The target was a DUF7739 domain-containing protein from Streptomyces.

Target sequence: MGTHVTVSHGSDFFGVDTIAVQQLRELGQYARSVLSADDHPLLTTLLDDAGQCEHTLDADQAALLAILLRRIAARRRLKKPVRDLATRLGIAAANAAADSAPWVWTIGTEGIR

Starting minibinder: SEGLSEEEKERIAEEELERLIEIVEEKGTVSPDYIRYLVREKLKRSSLEKVIKFIRVLINFFQ

The predicted pose of the binder on its target:
Amino acid sequence: MGTHVTVSHGSDFFGVDTIAVQQLRELGQYARSVLSADDHPLLTTLLDDAGQCEHTLDADQAALLAILLRRIAARRRLKKPVRDLATRLGIAAANAAADSAPWVWTIGTEGIR
Amino acid sequence: SEGLSEEEKERIAEEELERLIEIVEEKGTVSPDYIRYLVREKLKRSSLEKVIKFIRVLINFFQ
């Protein structure tokens, strides 16, 4: 199991973001609490599989995930680190969708350059 | 957007950014300073056309 996940943007602006798997797991716990059972499965599956599976999401999936991440980020009783992560991921997803670029999650280890 | 002069693109970007800042201030989700930072970083790396597109992405994200 990798210790980090690297997420792409569909844009040259954010390039590659590296996020600790543990932070993605915590976000998944909040996603289940904030989102309905009908809404959260695509996002929670992605977050639960962080560090175990690589993913490539098309523009429609990235657009949906951006909406869900925005809903999480708007929650008033969310810890700041979780809100910041949801916002950052949401912007990356929205940008990939807008660019019609794949939104890619890859497995990595700390310190990959 | 297509065929616009750089001056016209600058005006559009400023108008769209002002709209985005108003949305962010109203929603309270993220600070306006963070938004300005993201747009500035995008501007350093991209054409004005891409910056306008990015601002519109953010408008849709935060609305």

Every structure and effect described here came from a computer prediction of the complex, and nothing was measured.

The first mutant was K27->Q + K53->M + F54->W. Binder K27 had no steady target contact, K53 touched target A98 and formed a salt bridge with D99, and F54 lay against target F13, I91 and N95. Predicted affinity was lower, so the starting sequence remained the working design. The mutant could not be placed reliably, but losing the salt bridge or crowding the site with tryptophan may have hurt.

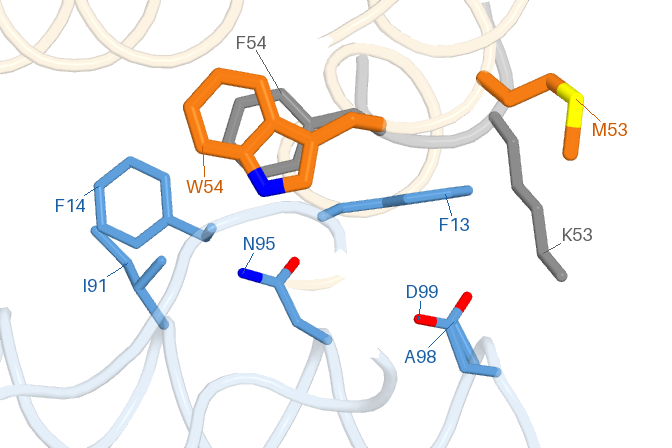
Binder F54->W and K53->M near target F13, I91, N95 and D99, with old side chains gray, new ones orange and target residues blue. In every panel, a dashed line is a polar contact in that particular model; the text goes by what most predictions agree on, which may be fewer bonds.

V57->E + F62->Q changed two residues on the binder's third helix: V57 had touched target A94, and F62 target T87 and I91. Predicted affinity fell sharply, and no dependable binding mode emerged. Polar side chains are costly to bury, and probably suited this mostly nonpolar helix face poorly.

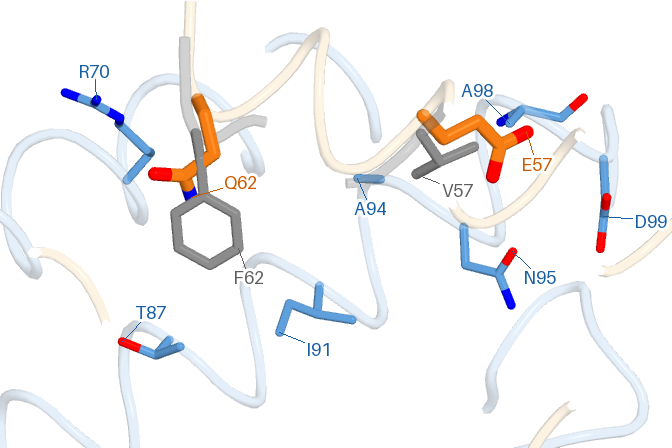
Binder V57->E and F62->Q, overlaid on the earlier pose, near target T87, I91 and A94.

Next came K27->T + L38->S + K42->R. Binder K27 had no regular partner, L38 rested on target F13 and F14, and K42 paired with target D12 while touching F13. This mutant had lower predicted affinity and an uncertain position. Serine may have been too small and polar to cover the two target rings, although its effect was not isolated.

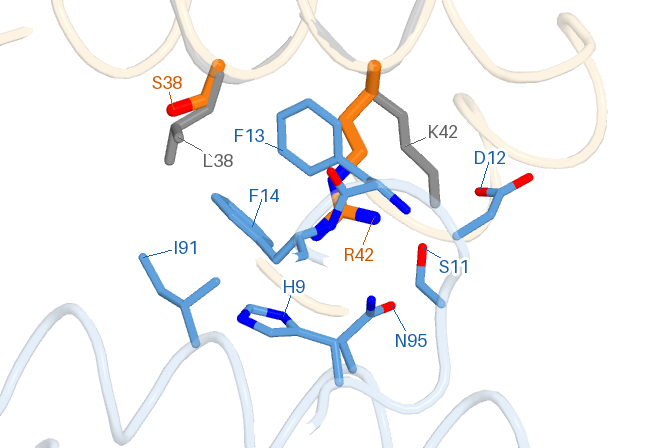
Binder K42->R and L38->S, overlaid on the earlier pose, near target D12, F13 and F14.

In Y34->R + F61->W + F62->D, three aromatic residues changed. Binder Y34 had only grazed target I91, F61 had sat against target R70, G90 and I91, and F62 had covered target T87 and I91. Predicted affinity was far lower. Without a trustworthy complex the cause was uncertain, but a carboxylate facing target I91 was a plausible liability.

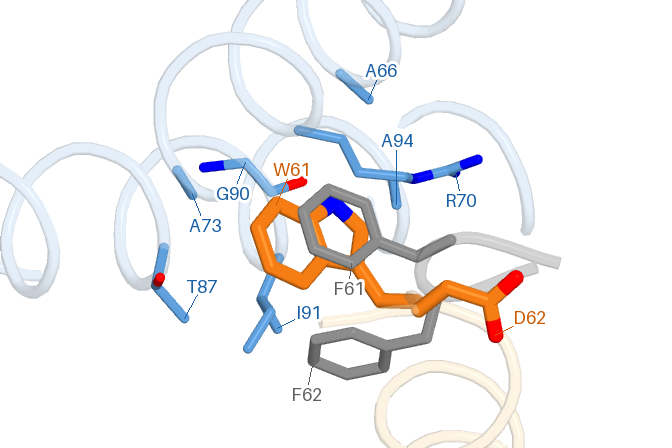
Binder F61->W and F62->D beside target R70, T87, G90 and I91.

R45->W + F61->Q + F62->W replaced the same two phenylalanines, plus binder R45, which had brushed target D12 and F13. The result was a large drop in predicted affinity, with no clear placement. Target G90 has no side chain, so it likely left room for a flat ring to lie against the helix, a role glutamine would fill poorly.

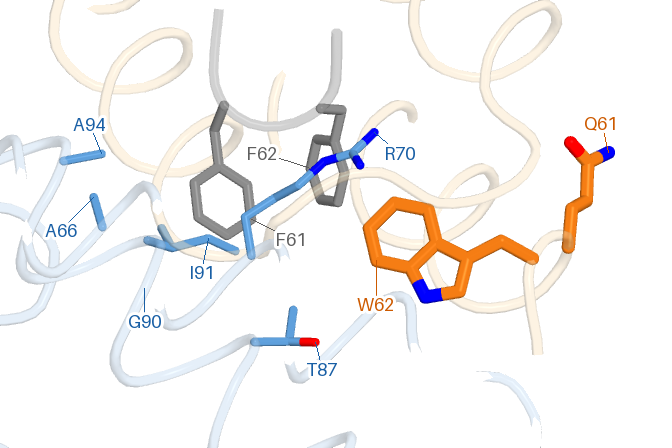
Binder F61->Q and F62->W, overlaid on the earlier pose, near target R70, T87, G90 and I91.

L38->Y + K42->T + Q63->Y altered the binder leucine on target F13 and F14, the lysine paired with target D12, and a terminal glutamine that barely reached target R70. Predicted affinity went down, and the new contacts could not be established. The lost charge pair or the extra bulk at binder position 38 could have contributed.

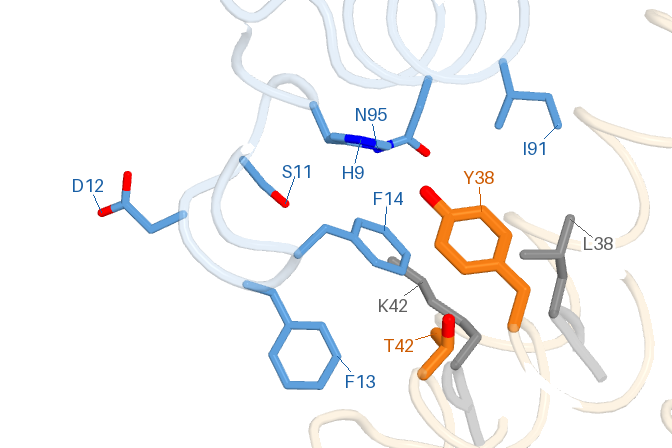
Binder K42->T and L38->Y beside target D12, F13 and F14.

With S46->R + F61->D, the binder exchanged a serine hydrogen-bonded to target D12 and the ring lying over target G90 and I91. Predicted affinity came out much lower, without a settled pose. Although target R70 offered a nearby positive charge, aspartate presumably could not replace the ring's broad nonpolar contact.

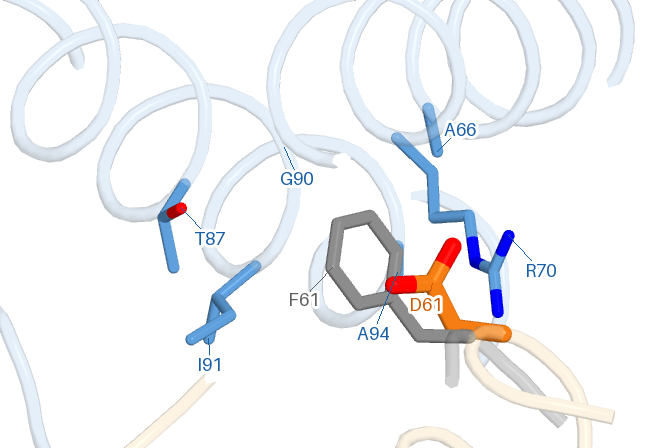
Binder F61->D, overlaid on the earlier pose, near target R70, G90 and I91.

L38->F + K42->E + F54->Y changed three binder residues that all touched target F13, with K42 also bridging to target D12. Predicted affinity was lower than for the working design. The geometry was unreliable, though repulsion between the new glutamate and target D12 was one possibility. The two aromatic substitutions could not be judged separately.

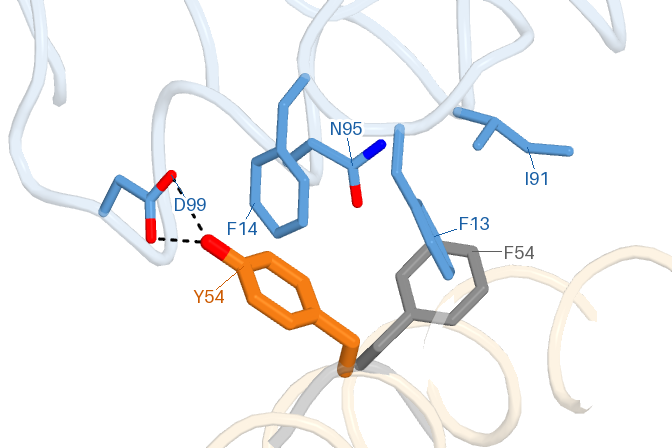
Binder F54->Y among target F13, F14, I91 and N95.

Another mutant carried K50->M + F54->I + Q63->R. Binder K50 had formed a salt bridge with target D12, F54 had contacted target F13, I91 and N95, and Q63 had skimmed target R70. Predicted affinity dropped steeply, and no convincing complex appeared. Possible causes included the missing salt bridge, the smaller branched side chain at 54, and added positive charge near target R70.

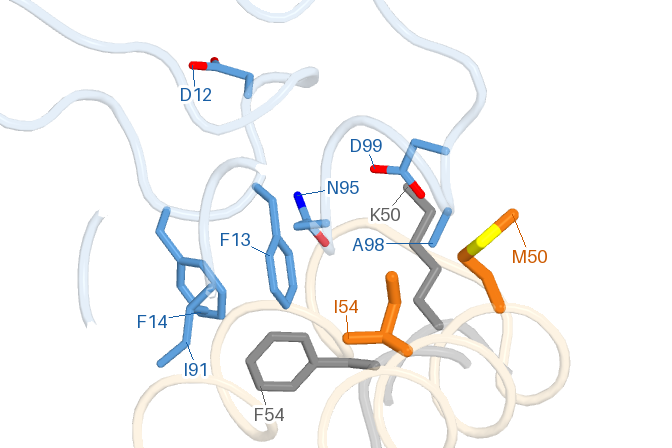
Binder F54->I and K50->M near target D12, F13, I91 and N95.

K42->D + F54->M again replaced the binder lysine paired with target D12 and the ring between target F13 and I91. It gave lower predicted affinity and left the binding orientation in doubt. As with glutamate, an acid near target D12 may have been unfavorable, but the methionine could also have been responsible.

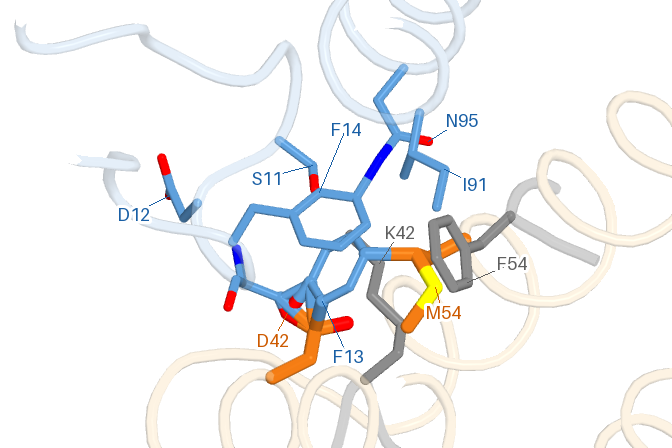
Binder K42->D and F54->M near target D12, F13 and I91.

Y34->F + K42->A + L58->M involved that lysine too, along with binder Y34 and L58, which respectively grazed and pressed against target I91. Predicted affinity was higher, and this became the working design. Binder F34 now touched target R88, A42 met target F13 and F14, and M58 stayed on target I91. Binder V30 and S46 also gained contacts with target T87 and F13, respectively. The salt bridge from position 42 was evidently dispensable here, so its loss alone was a weak explanation for the earlier declines. Small, nonpolar alanine may have let the target's aromatic loop settle closer, though the three mutations were only tested together.

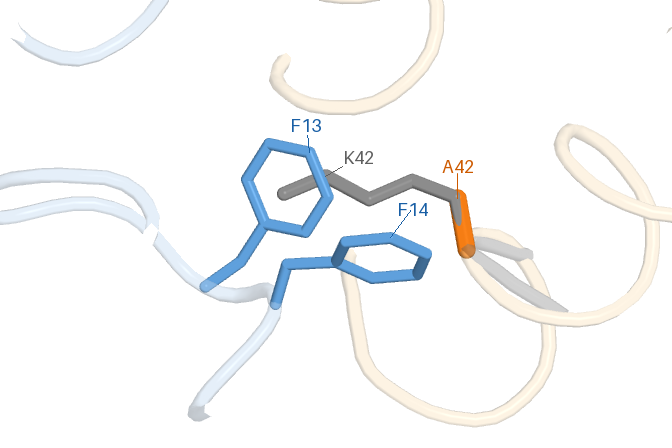
Binder K42->A beside target F13 and F14, with the old binder overlaid on the new pose.

On that background came V30->Y + E41->I + F61->Q. Binder V30 had touched target T87, E41 target F14, and F61 target R70, T87, G90 and I91. Predicted affinity was far lower, with no reliable placement. This echoed the earlier mutant containing Q61 and again suggested that the ring mattered, although tyrosine at 30 might also have been too bulky.

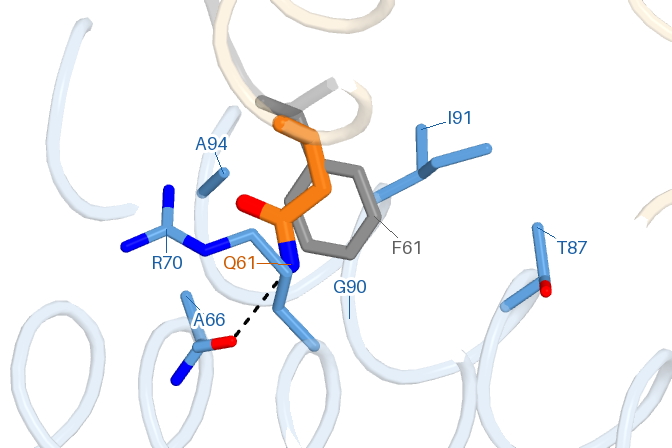
Binder F61->Q beside target R70, T87, G90 and I91.

T29->E + R45->N + F62->N changed binder residues that rested on target R83, on F14, and on T87 and I91, respectively. A large loss of predicted affinity followed. The pose was too uncertain to show whether glutamate paired with target R83. Asparagine at 62 probably left the nonpolar surface around target I91 poorly covered.

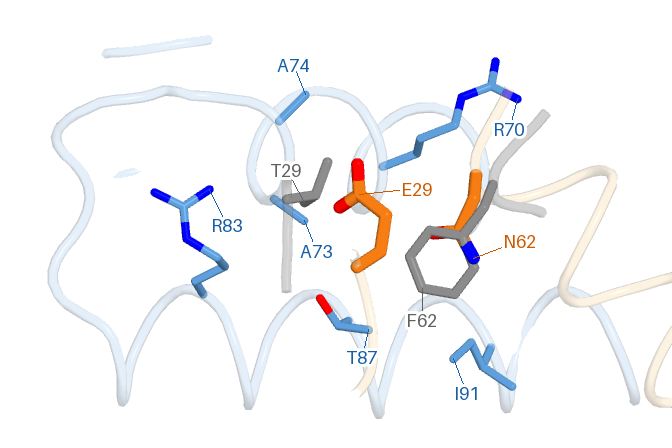
Binder F62->N and T29->E near target R83, T87 and I91.

In S47->P + K50->G + F54->L, the binder serine had lacked a steady contact, K50 had leaned on target F13, and F54 had touched target F13, F14, I91 and N95. Predicted affinity was much higher, and all three mutations entered the working design. Neither P47 nor G50 held a consistent target contact, and L54 retained only target N95, so the contacts did not explain the gain. Proline and glycine might have reshaped the binder's turn into its third helix, but that was conjecture.

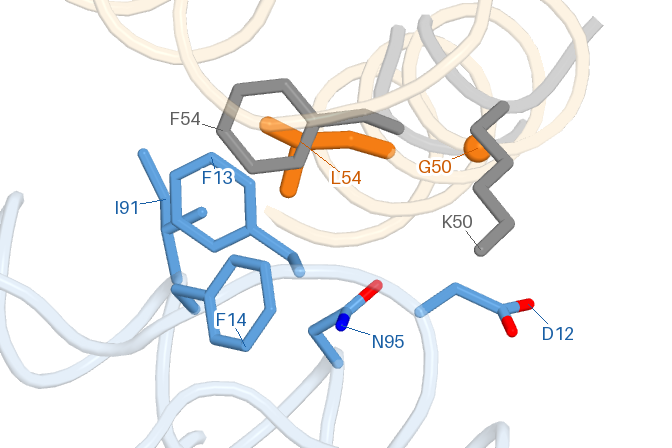
Binder F54->L and K50->G near target F13, F14, I91 and N95.

K44->E + L54->Y replaced a binder lysine with no lasting target contact and the leucine touching target N95. Predicted affinity rose, and both mutations were kept. Binder Y54 reached target F14 and I91. Binder E44 found no steady partner, while nearby E41 gained a salt bridge with target R88. The tyrosine plausibly helped by spanning the target's loop and helix, though an indirect effect of E44 remained possible. Tyrosine had appeared at 54 in an earlier, unsuccessful mutant, so the accompanying residues seemed to matter.

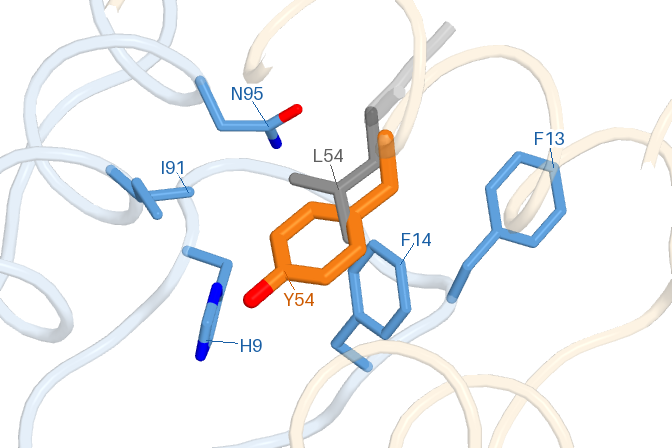
Binder L54->Y among target F13, F14, I91 and N95.

F34->I + K53->E + F61->I was made from this working design. Binder F34 had lain against target D84 and T87, K53 had paired with target D99, and F61 had contacted target A66, R70, G90 and I91. Predicted affinity fell a long way, and the mutant had no credible pose. Isoleucine preserved hydrophobicity but perhaps lacked the reach and flatness of the rings, while glutamate may have repelled target D99.

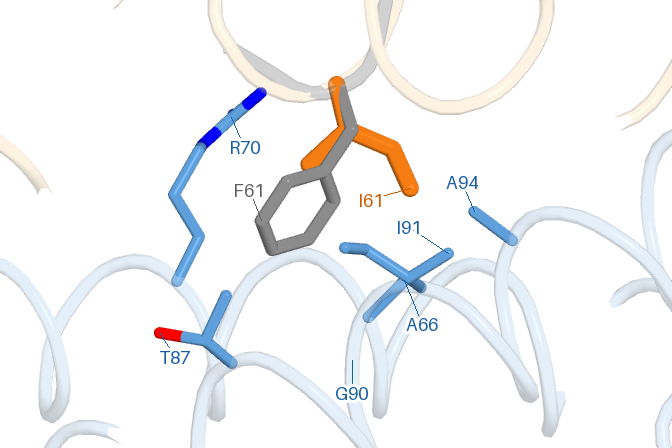
Binder F61->I, overlaid on the earlier pose, near target A66, R70, G90 and I91.

The best design overall therefore carried Y34->F + K42->A + K44->E + S47->P + K50->G + F54->Y + L58->M. Its predicted affinity was far higher than that of the starting binder, and its interface was modelled with confidence.

Final sequence: SEGLSEEEKERIAEEELERLIEIVEEKGTVSPDFIRYLVREALERSPLEGVIKYIRVMINFFQ

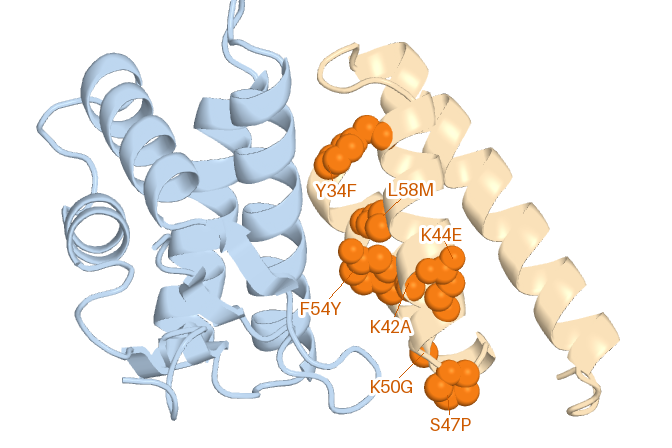
The whole final complex, with the target pale blue, the binder pale orange and side chains that differ from the start as orange spheres.

The predictions favored a binder that covered the target helix around T87, G90, I91 and A94 with nonpolar side chains, supplied here by binder V57, M58, F61 and F62. The two phenylalanines looked most important: every mutant that changed either had far lower predicted affinity, although each also carried other mutations. Binder V30 and F34 extended this surface toward target R83 and D84.

At the target's F13 and F14 loop, the favored combination was a small alanine at binder 42, serine at 46 hydrogen-bonding to the target backbone, and an aromatic tyrosine at 54 reaching across to target I91. These came with binder G50 and P47, the latter touching target F13 in the final model. Around the edge, binder E41, R45 and K53 formed salt bridges with target R88, D17 and D99, respectively, although E41 also sat near the like charge of target D17.

The predictions argued most strongly against polar or acidic residues at binder 61 and 62. More tentatively, since no mutation was tested alone, they disfavored other hydrophobic shapes at those two positions and acids at binder 42, 53 or 57.